# Minibinder variants against a Bacteroidota glyoxalase family protein

The target is a glyoxalase family protein from Bacteroidota.

Target sequence: MQIKTLTPNLMVNNVAETIMYYNSILGFELVQTVPETPPYDWAMVSTDGLALMFQSVDSMKTEFKPLEQQATGGGLSFYLRVEGVEDLYEKLKGKVTVVNDLKESFYGMTEFSIQDLNGFVLTFAENLNPSVATESSKETEQN

Starting binder sequence: MSESEKFVAEQRKIAEEAFAKAKNPAKQKKQYKAIALEVVDSSETDNPEEEERFRDLLKAFLAKLN

Computed backbone of the complex, before any changes:
Amino acid sequence: MQIKTLTPNLMVNNVAETIMYYNSILGFELVQTVPETPPYDWAMVSTDGLALMFQSVDSMKTEFKPLEQQATGGGLSFYLRVEGVEDLYEKLKGKVTVVNDLKESFYGMTEFSIQDLNGFVLTFAENLNPSVATESSKETEQN
Amino acid sequence: MSESEKFVAEQRKIAEEAFAKAKNPAKQKKQYKAIALEVVDSSETDNPEEEERFRDLLKAFLAKLN
């Protein structure tokens, strides 16, 4: 057995609003919805071979009983390796809730963090100092 | 499992299989118009700053539909 892909399925308060949000801020394109017309229970979006799924609170809690007491946005965060992190920060600041402003971390990544409309934290990071990042963390070399 | 949950599970599987395939631009544009209308009809917030940001995002989204 081999794991082929990982597609995060986010529990969201409004699927249509979340599609619009991720399209507008990050350019994610719609792949599929259920049902085909609003109101939606579920959607898949994608950008450059990366996919996310959004599922309404009611639908997801019905499907997965362990999530019945879970609030949206809790329990995890996303770390996204990007190209053009400085331009992305300038594009997004003032349009989204910034949790951490753009800075260079002690491990050599230039990064900032936002909180989306459902409470999920996303960190966008780029290796702009390759000699430091190479010595600090081998994972960051691949971008 | 309800009929709705079963339907969602089936469509999720289809979407995963179709993920890498070419988009259908005409269908996608129609879907985006439906999304925009749903967002306009259902959006509300009590926070004025969040409302302004959301409205700006919605405006940018609507501009793409032309």
């Amino acid at each position: 057995m081999q794991i082929k892909t990982l597609t995060p399925n986010l529990m969201v308060n409004n699927v249509a609003e979340t599609i619009m949000y991720y399209n507008s801020i990050l350019g994610f394109e719609l792949v599929q919805t259920v049902p085909e017309t609003p109101p939606y229970d579920w959607a898949m979006v994608s950008t450059d071979g990366l996919a996310l799924m959004f599922q309404s609170v009611d639908s997801m809690k019905t499907e997965f009983k362990p999530l019945e007491q879970q609030a949206t946005g809790g329990g995890l965060s996303f770390y996204l390796r990007v190209e053009g992190v400085e331009d992305l920060y300038e594009k997004l600041k003032g349009k989204v809730t910034v949790v951490n402003d753009l800075k260079e971390s002690f491990y050599g990544m230039t990064e900032f963090s936002i909180q989306d409309l459902n409470g999920f934290v996303l960190t966008f990071a780029e290796n702009l100092n390759p000699s430091v990042a190479t010595e600090s963390s081998k994972e960051t070399e691949q971008n | 499992m309800s009929e709705s949950e079963k339907f969602v599970a089936e469509q999720r599987k289809i979407a995963e299989e179709a993920f890498a395939k070419a988009k259908n631009p005409a269908k996608q544009k129609k879907q985006y118009k439906a999304i925009a209308l749903e967002v306009v009809d259902s959006s509300e917030t009590d926070n004025p700053e969040e409302e302004e940001r959301f409205r700006d995002l919605l405006k940018a989204f609507l501009a793409k539909l032309n």

All structures and effects on binding described here are computed predictions, not experimental measurements.

## Tyr32→Met/Phe54→Asn

The Tyr32→Met/Phe54→Asn mutant ranks lower than the parent (the best design so far, here the starting binder). Binder helices 2 and 3 each lose an aromatic ring, which may cost packing surface. Neither design is placed reliably on the target, so no particular contact can be blamed.

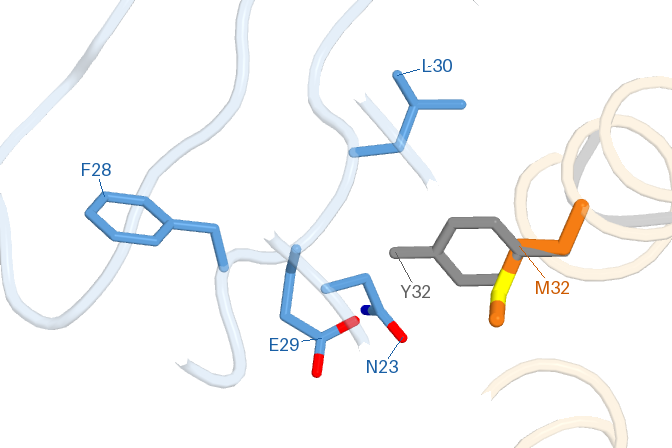
Binder Tyr32→Met near target Asn23, Phe28, Glu29 and Leu30, with the old side chain gray, the new one orange and target residues blue. Only one of the repeated predictions is pictured each time, with dashes for its possible hydrogen bonds; the discussion ignores those that don't recur across predictions.

## Tyr32→Glu/Phe61→Ile

Tyr32→Glu/Phe61→Ile also ranks lower. An acid replaces the ring on helix 2, and a smaller, branched side chain replaces a ring on helix 3. Both mutants lacking Tyr32 fall behind, hinting that it is useful, but each has a second change and an uncertain pose.

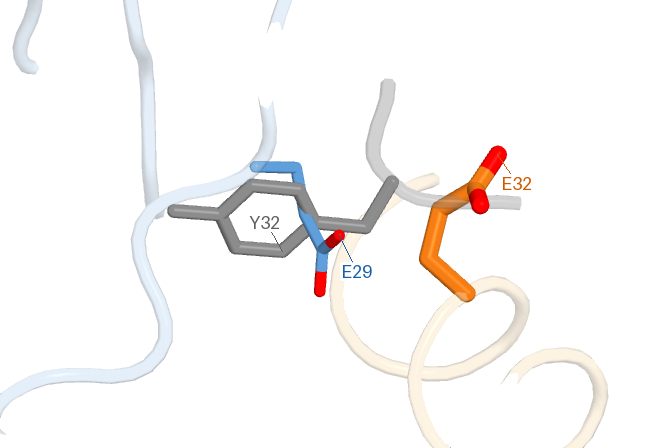
Tyr32→Glu with target Glu29, the parent overlaid on the mutant's pose.

## Lys23→Tyr/Ala34→Met

With Lys23→Tyr in a loop and Ala34→Met in helix 2, the binder ranks about level with the parent, which is retained. The extra hydrophobic surface does not settle how the binder docks.

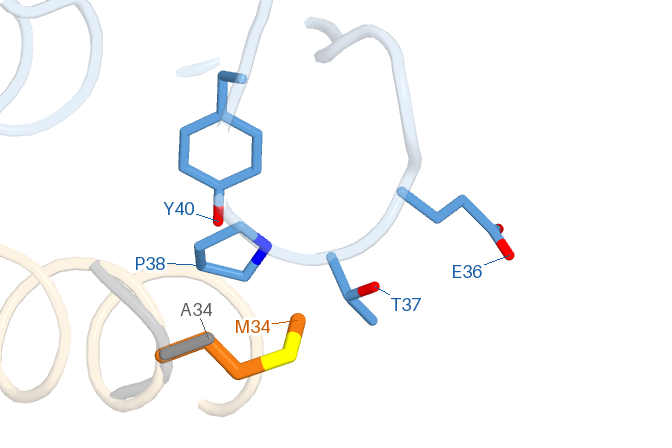
Ala34→Met beside target Glu36, Thr37, Pro38 and Tyr40.

## Lys23→Tyr/Val39→Tyr

Pairing Lys23→Tyr with Val39→Tyr lowers the ranking. The same loop change is tolerated alongside Ala34→Met, so suspicion falls on the bulky new ring in helix 2, although there are no dependable contacts to confirm this.

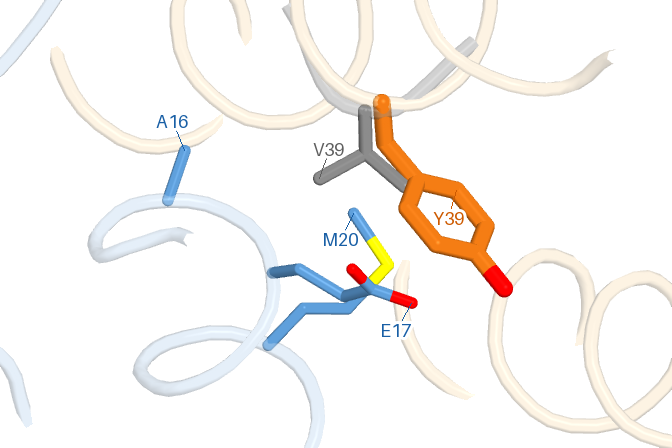
Val39→Tyr near target Ala16, Glu17 and Met20.

## Glu38→Asp/Leu57→Glu

Glu38→Asp/Leu57→Glu ranks below the parent. The first change shortens an acid on helix 2, and the second puts a charge in place of a hydrophobic side chain on helix 3. Either could reduce packing, but the binding geometry remains unresolved.

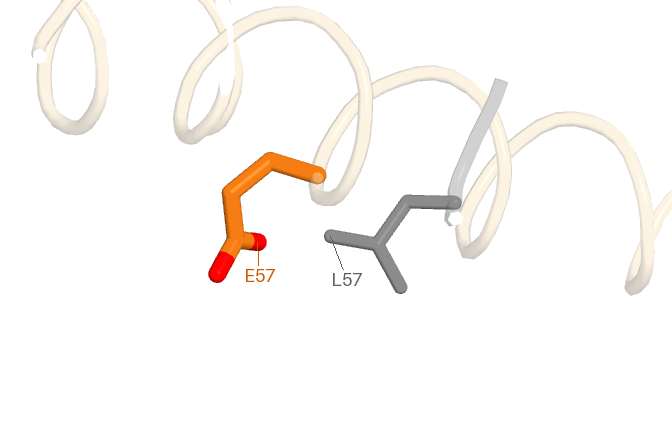
Leu57→Glu, with the parent overlaid on the mutant's pose and no target residue close enough to draw.

## Arg12→Tyr/Ile35→Tyr

The mutant carrying Arg12→Tyr in helix 1 and Ile35→Tyr in helix 2 ranks lower. Tyrosine is longer, flatter and more polar than isoleucine and may fit poorly in its place. Without a trustworthy pose, losing the arginine's charge is just as plausible a cause.

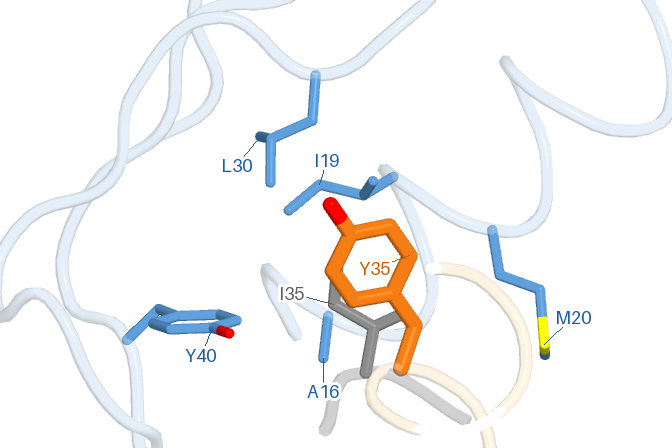
Ile35→Tyr among target Ala16, Ile19, Met20, Leu30 and Tyr40.

## Arg12→Met/Glu38→Ile

Arg12→Met/Glu38→Ile comes out lower than the parent. Charged residues on helices 1 and 2 become hydrophobic, yet no clear docking arrangement emerges to explain the result.

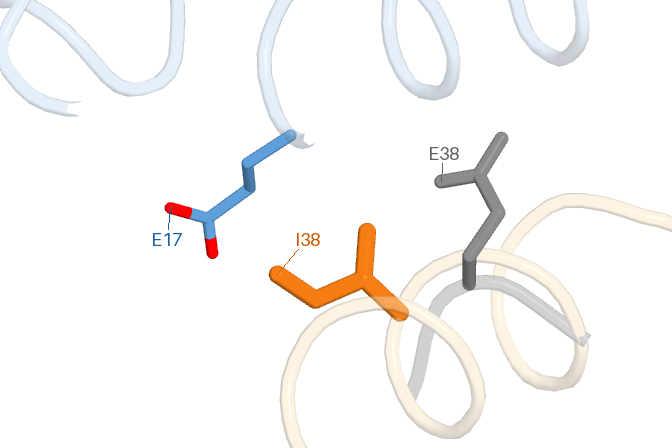
Glu38→Ile with target Glu17, the parent superimposed on the mutant's pose.

## Gln31→Val/Ile35→Thr

Combining Gln31→Val and Ile35→Thr, a turn apart on helix 2, gives a lower rank. Valine favors helices less than glutamine does, and threonine offers less hydrophobic surface than isoleucine. Both are possible costs, though the binder's placement is too uncertain to say.

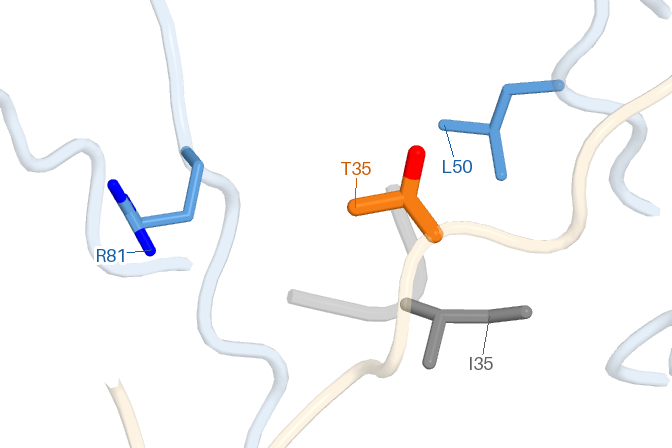
Ile35→Thr with target Leu50 and Arg81, the parent overlaid on the mutant's pose.

## Glu38→Lys/Phe54→Arg

Glu38→Lys/Phe54→Arg ranks lower as well. It reverses a charge on helix 2 and trades a ring on helix 3 for another positive charge. The target has acidic residues, but no reliable pairing with them is predicted.

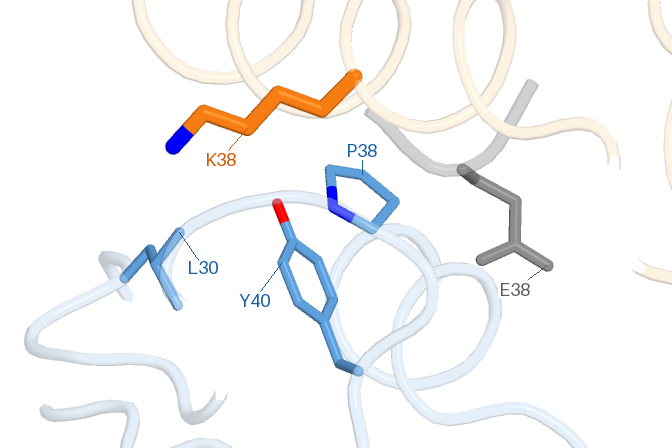
Glu38→Lys near target Leu30, Pro38 and Tyr40, the parent superimposed on the mutant's pose.

## Ala34→Glu/Phe61→Met

With Ala34→Glu/Phe61→Met the ranking drops, and the starting binder remains the parent. Helix 2 gains an acid while helix 3 exchanges a rigid ring for a flexible chain. As with isoleucine at position 61, losing the ring may matter, but the change is not isolated and the pose is doubtful.

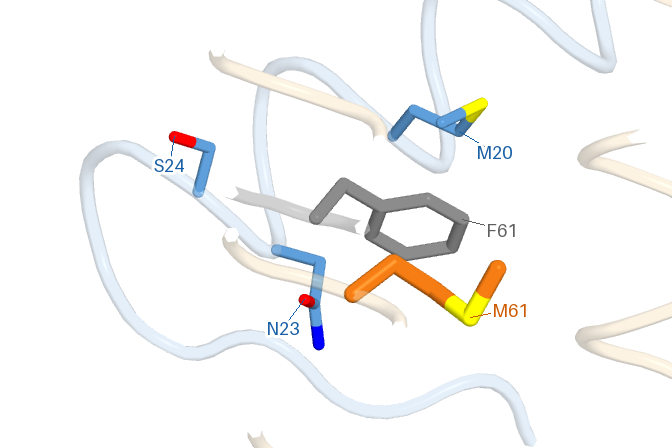
Phe61→Met beside target Met20, Asn23 and Ser24.

## Val39→Ala/Val40→Ile

Val39→Ala/Val40→Ile ranks far higher and becomes the parent. The complex is now modelled with confidence. On binder helix 2, Ala39 sits against Ala16, Glu17 and Met20 of a target helix, while Ile40 makes no consistent contact with the target.

Alanine's small methyl group probably lets the two helices approach more closely than branched valine allows, which also fits the lower rank of the Tyr39 mutant. Ile40 could still contribute through the binder's own packing, so the gain belongs to the pair.

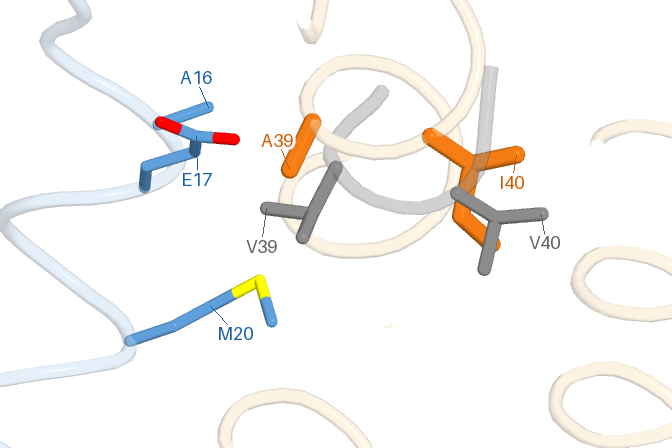
Val39→Ala/Val40→Ile with target Ala16, Glu17 and Met20.

## Ile35→Phe/Lys64→Tyr

Against this new parent, Ile35→Phe/Lys64→Tyr ranks far lower. In the parent, Ile35 nestles into a hydrophobic patch of target Ala16, Ile19, Met20, Leu30 and Tyr40, and Lys64 on helix 3 rests on target Asn23 and Ser24. The mutant has no well-defined placement. Phenylalanine may be too large or flat for the patch, though Tyr64 could share the blame.

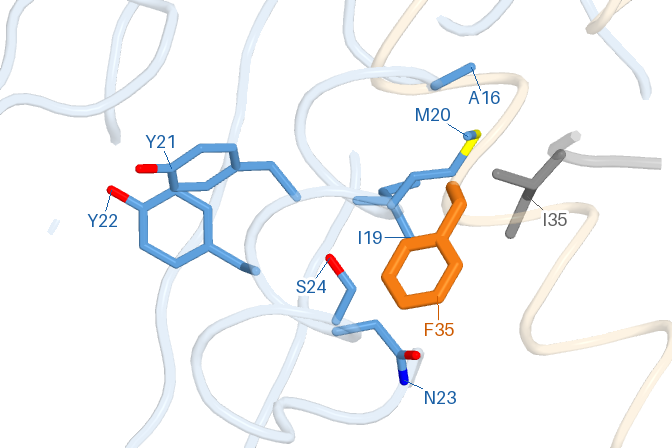
Ile35→Phe overlaid on the parent's pose, with target residues including Ala16, Ile19 and Met20.

## Asn24→Ile/Gln28→Lys

Asn24→Ile/Gln28→Lys ranks higher, and both changes are carried forward. On binder helix 2, the hydrogen bond from Gln28 to target Glu29 gives way to a salt bridge from Lys28. Charge complementarity is the likely benefit. Binder loop position 24 has no persistent target contact before or after, but an indirect contribution cannot be excluded.

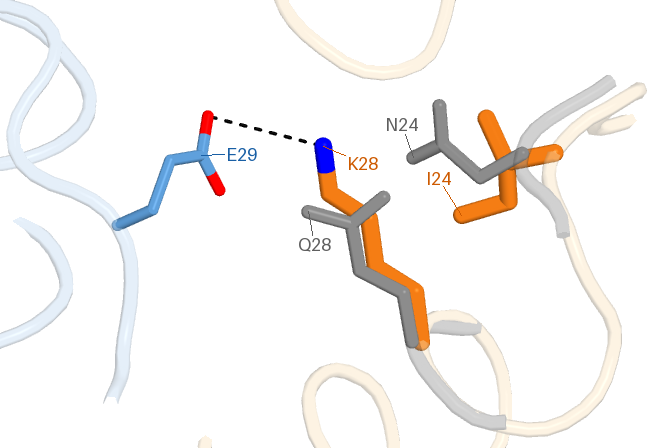
Asn24→Ile/Gln28→Lys with target Glu29.

## Ser43→Thr/Leu58→Phe

The Ser43→Thr/Leu58→Phe mutant falls far below the parent. Ser43 on binder helix 2 only grazes target Glu17, and Thr43 keeps no regular contact. On helix 3, Phe58 lies against target Met20, as Leu58 does. These small contact differences do not explain so large a drop; the bigger ring may crowd the interface or the binder's core.

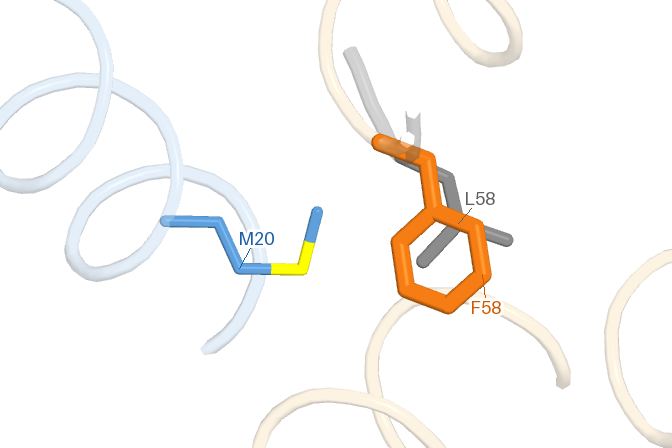
Leu58→Phe beside target Met20.

## Ile35→Lys/Leu57→Pro

Ile35→Lys/Leu57→Pro ranks much lower. The parent's Ile35 occupies the hydrophobic patch and its Leu57 meets target Glu17, Met20 and Tyr21, whereas the mutant no longer docks convincingly. Lysine would bring a charge into nonpolar surroundings, and proline, lacking a backbone NH, probably disrupts helix 3. Either could account for the loss.

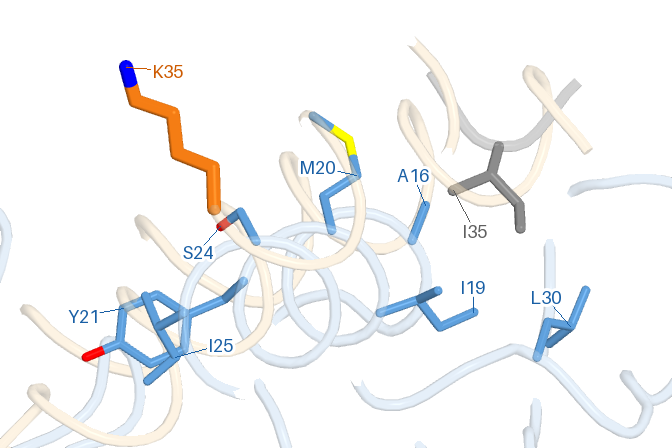
Ile35→Lys overlaid on the parent's pose, with target residues including Ala16, Ile19, Met20 and Leu30.

## Ala36→Gly/Ala39→Gly

Two changes in helix 2, Ala36→Gly/Ala39→Gly, send the ranking far lower. In the parent, Ala36 brushes target Met20 and Ala39 sits against target Ala16 and Glu17; in the mutant, the pose becomes uncertain. Glycine removes the contacting methyl groups and tends to loosen helices, so smaller is apparently not always better here.

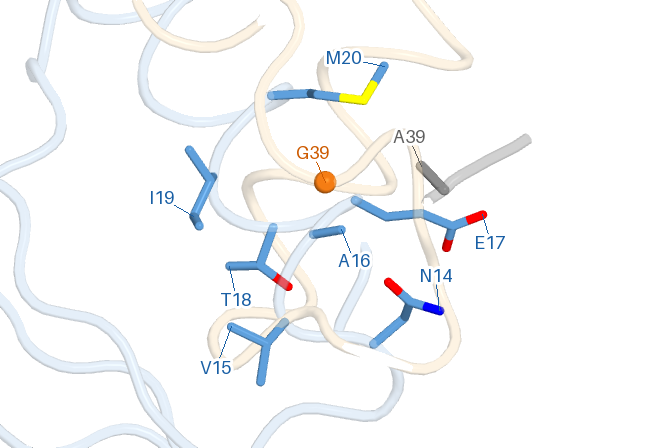
Ala39→Gly overlaid on the parent's pose, beside target Asn14 through Met20.

## Overall best design

The best design is Asn24→Ile/Gln28→Lys/Val39→Ala/Val40→Ile. It ranks far higher than the starting binder and has a confidently predicted interface.

Final sequence: MSESEKFVAEQRKIAEEAFAKAKIPAKKKKQYKAIALEAIDSSETDNPEEEERFRDLLKAFLAKLN

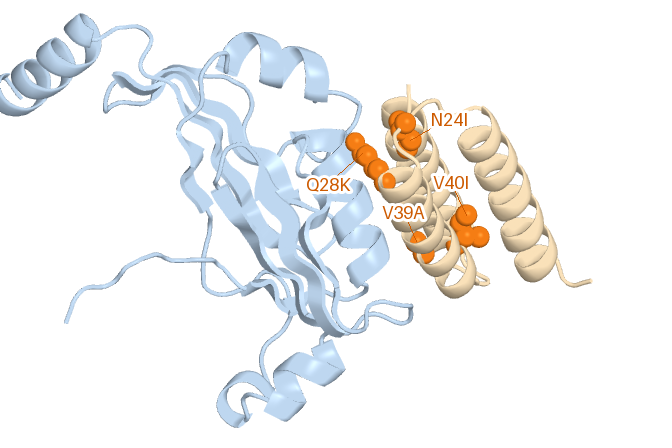
The final complex, with the target pale blue, the binder pale orange and side chains that differ from the start as orange spheres.

## What the target wants from a binder

The predictions favor binder helices 2 and 3 lying closely against the target helix around Ala16 and Met20. Helix 2 appears best served by a medium-sized aliphatic residue, Ile35, in the hydrophobic patch, with small alanines at 36 and 39. Helix 3 supplies larger hydrophobic groups: Leu57, Leu58 and Phe61 gather around target Met20, and Phe54 lies against target Glu17.

Around this core, the models favor a positive charge at binder position 28 opposite target Glu29. Binder Tyr32 offers both a ring and a hydroxyl, packing against target Leu30 and hydrogen bonding to its backbone and to Glu29. Binder Ser42 hydrogen bonds to target Asn14. Long polar side chains add packing: Gln31 on target Leu30, Glu38 on target Ala16, Pro38, Pro39 and Tyr40, and Lys64 on target Asn23 and Ser24.

The predictions disfavor mutants with aromatic, polar or charged residues at binder position 35, bulk at 39, or glycine or proline in the contacting helices. The same holds for replacing the rings at 32, 54 and 61, and for Ser43→Thr/Leu58→Phe. Because every mutant carries two changes, the preferences at single positions remain inferences.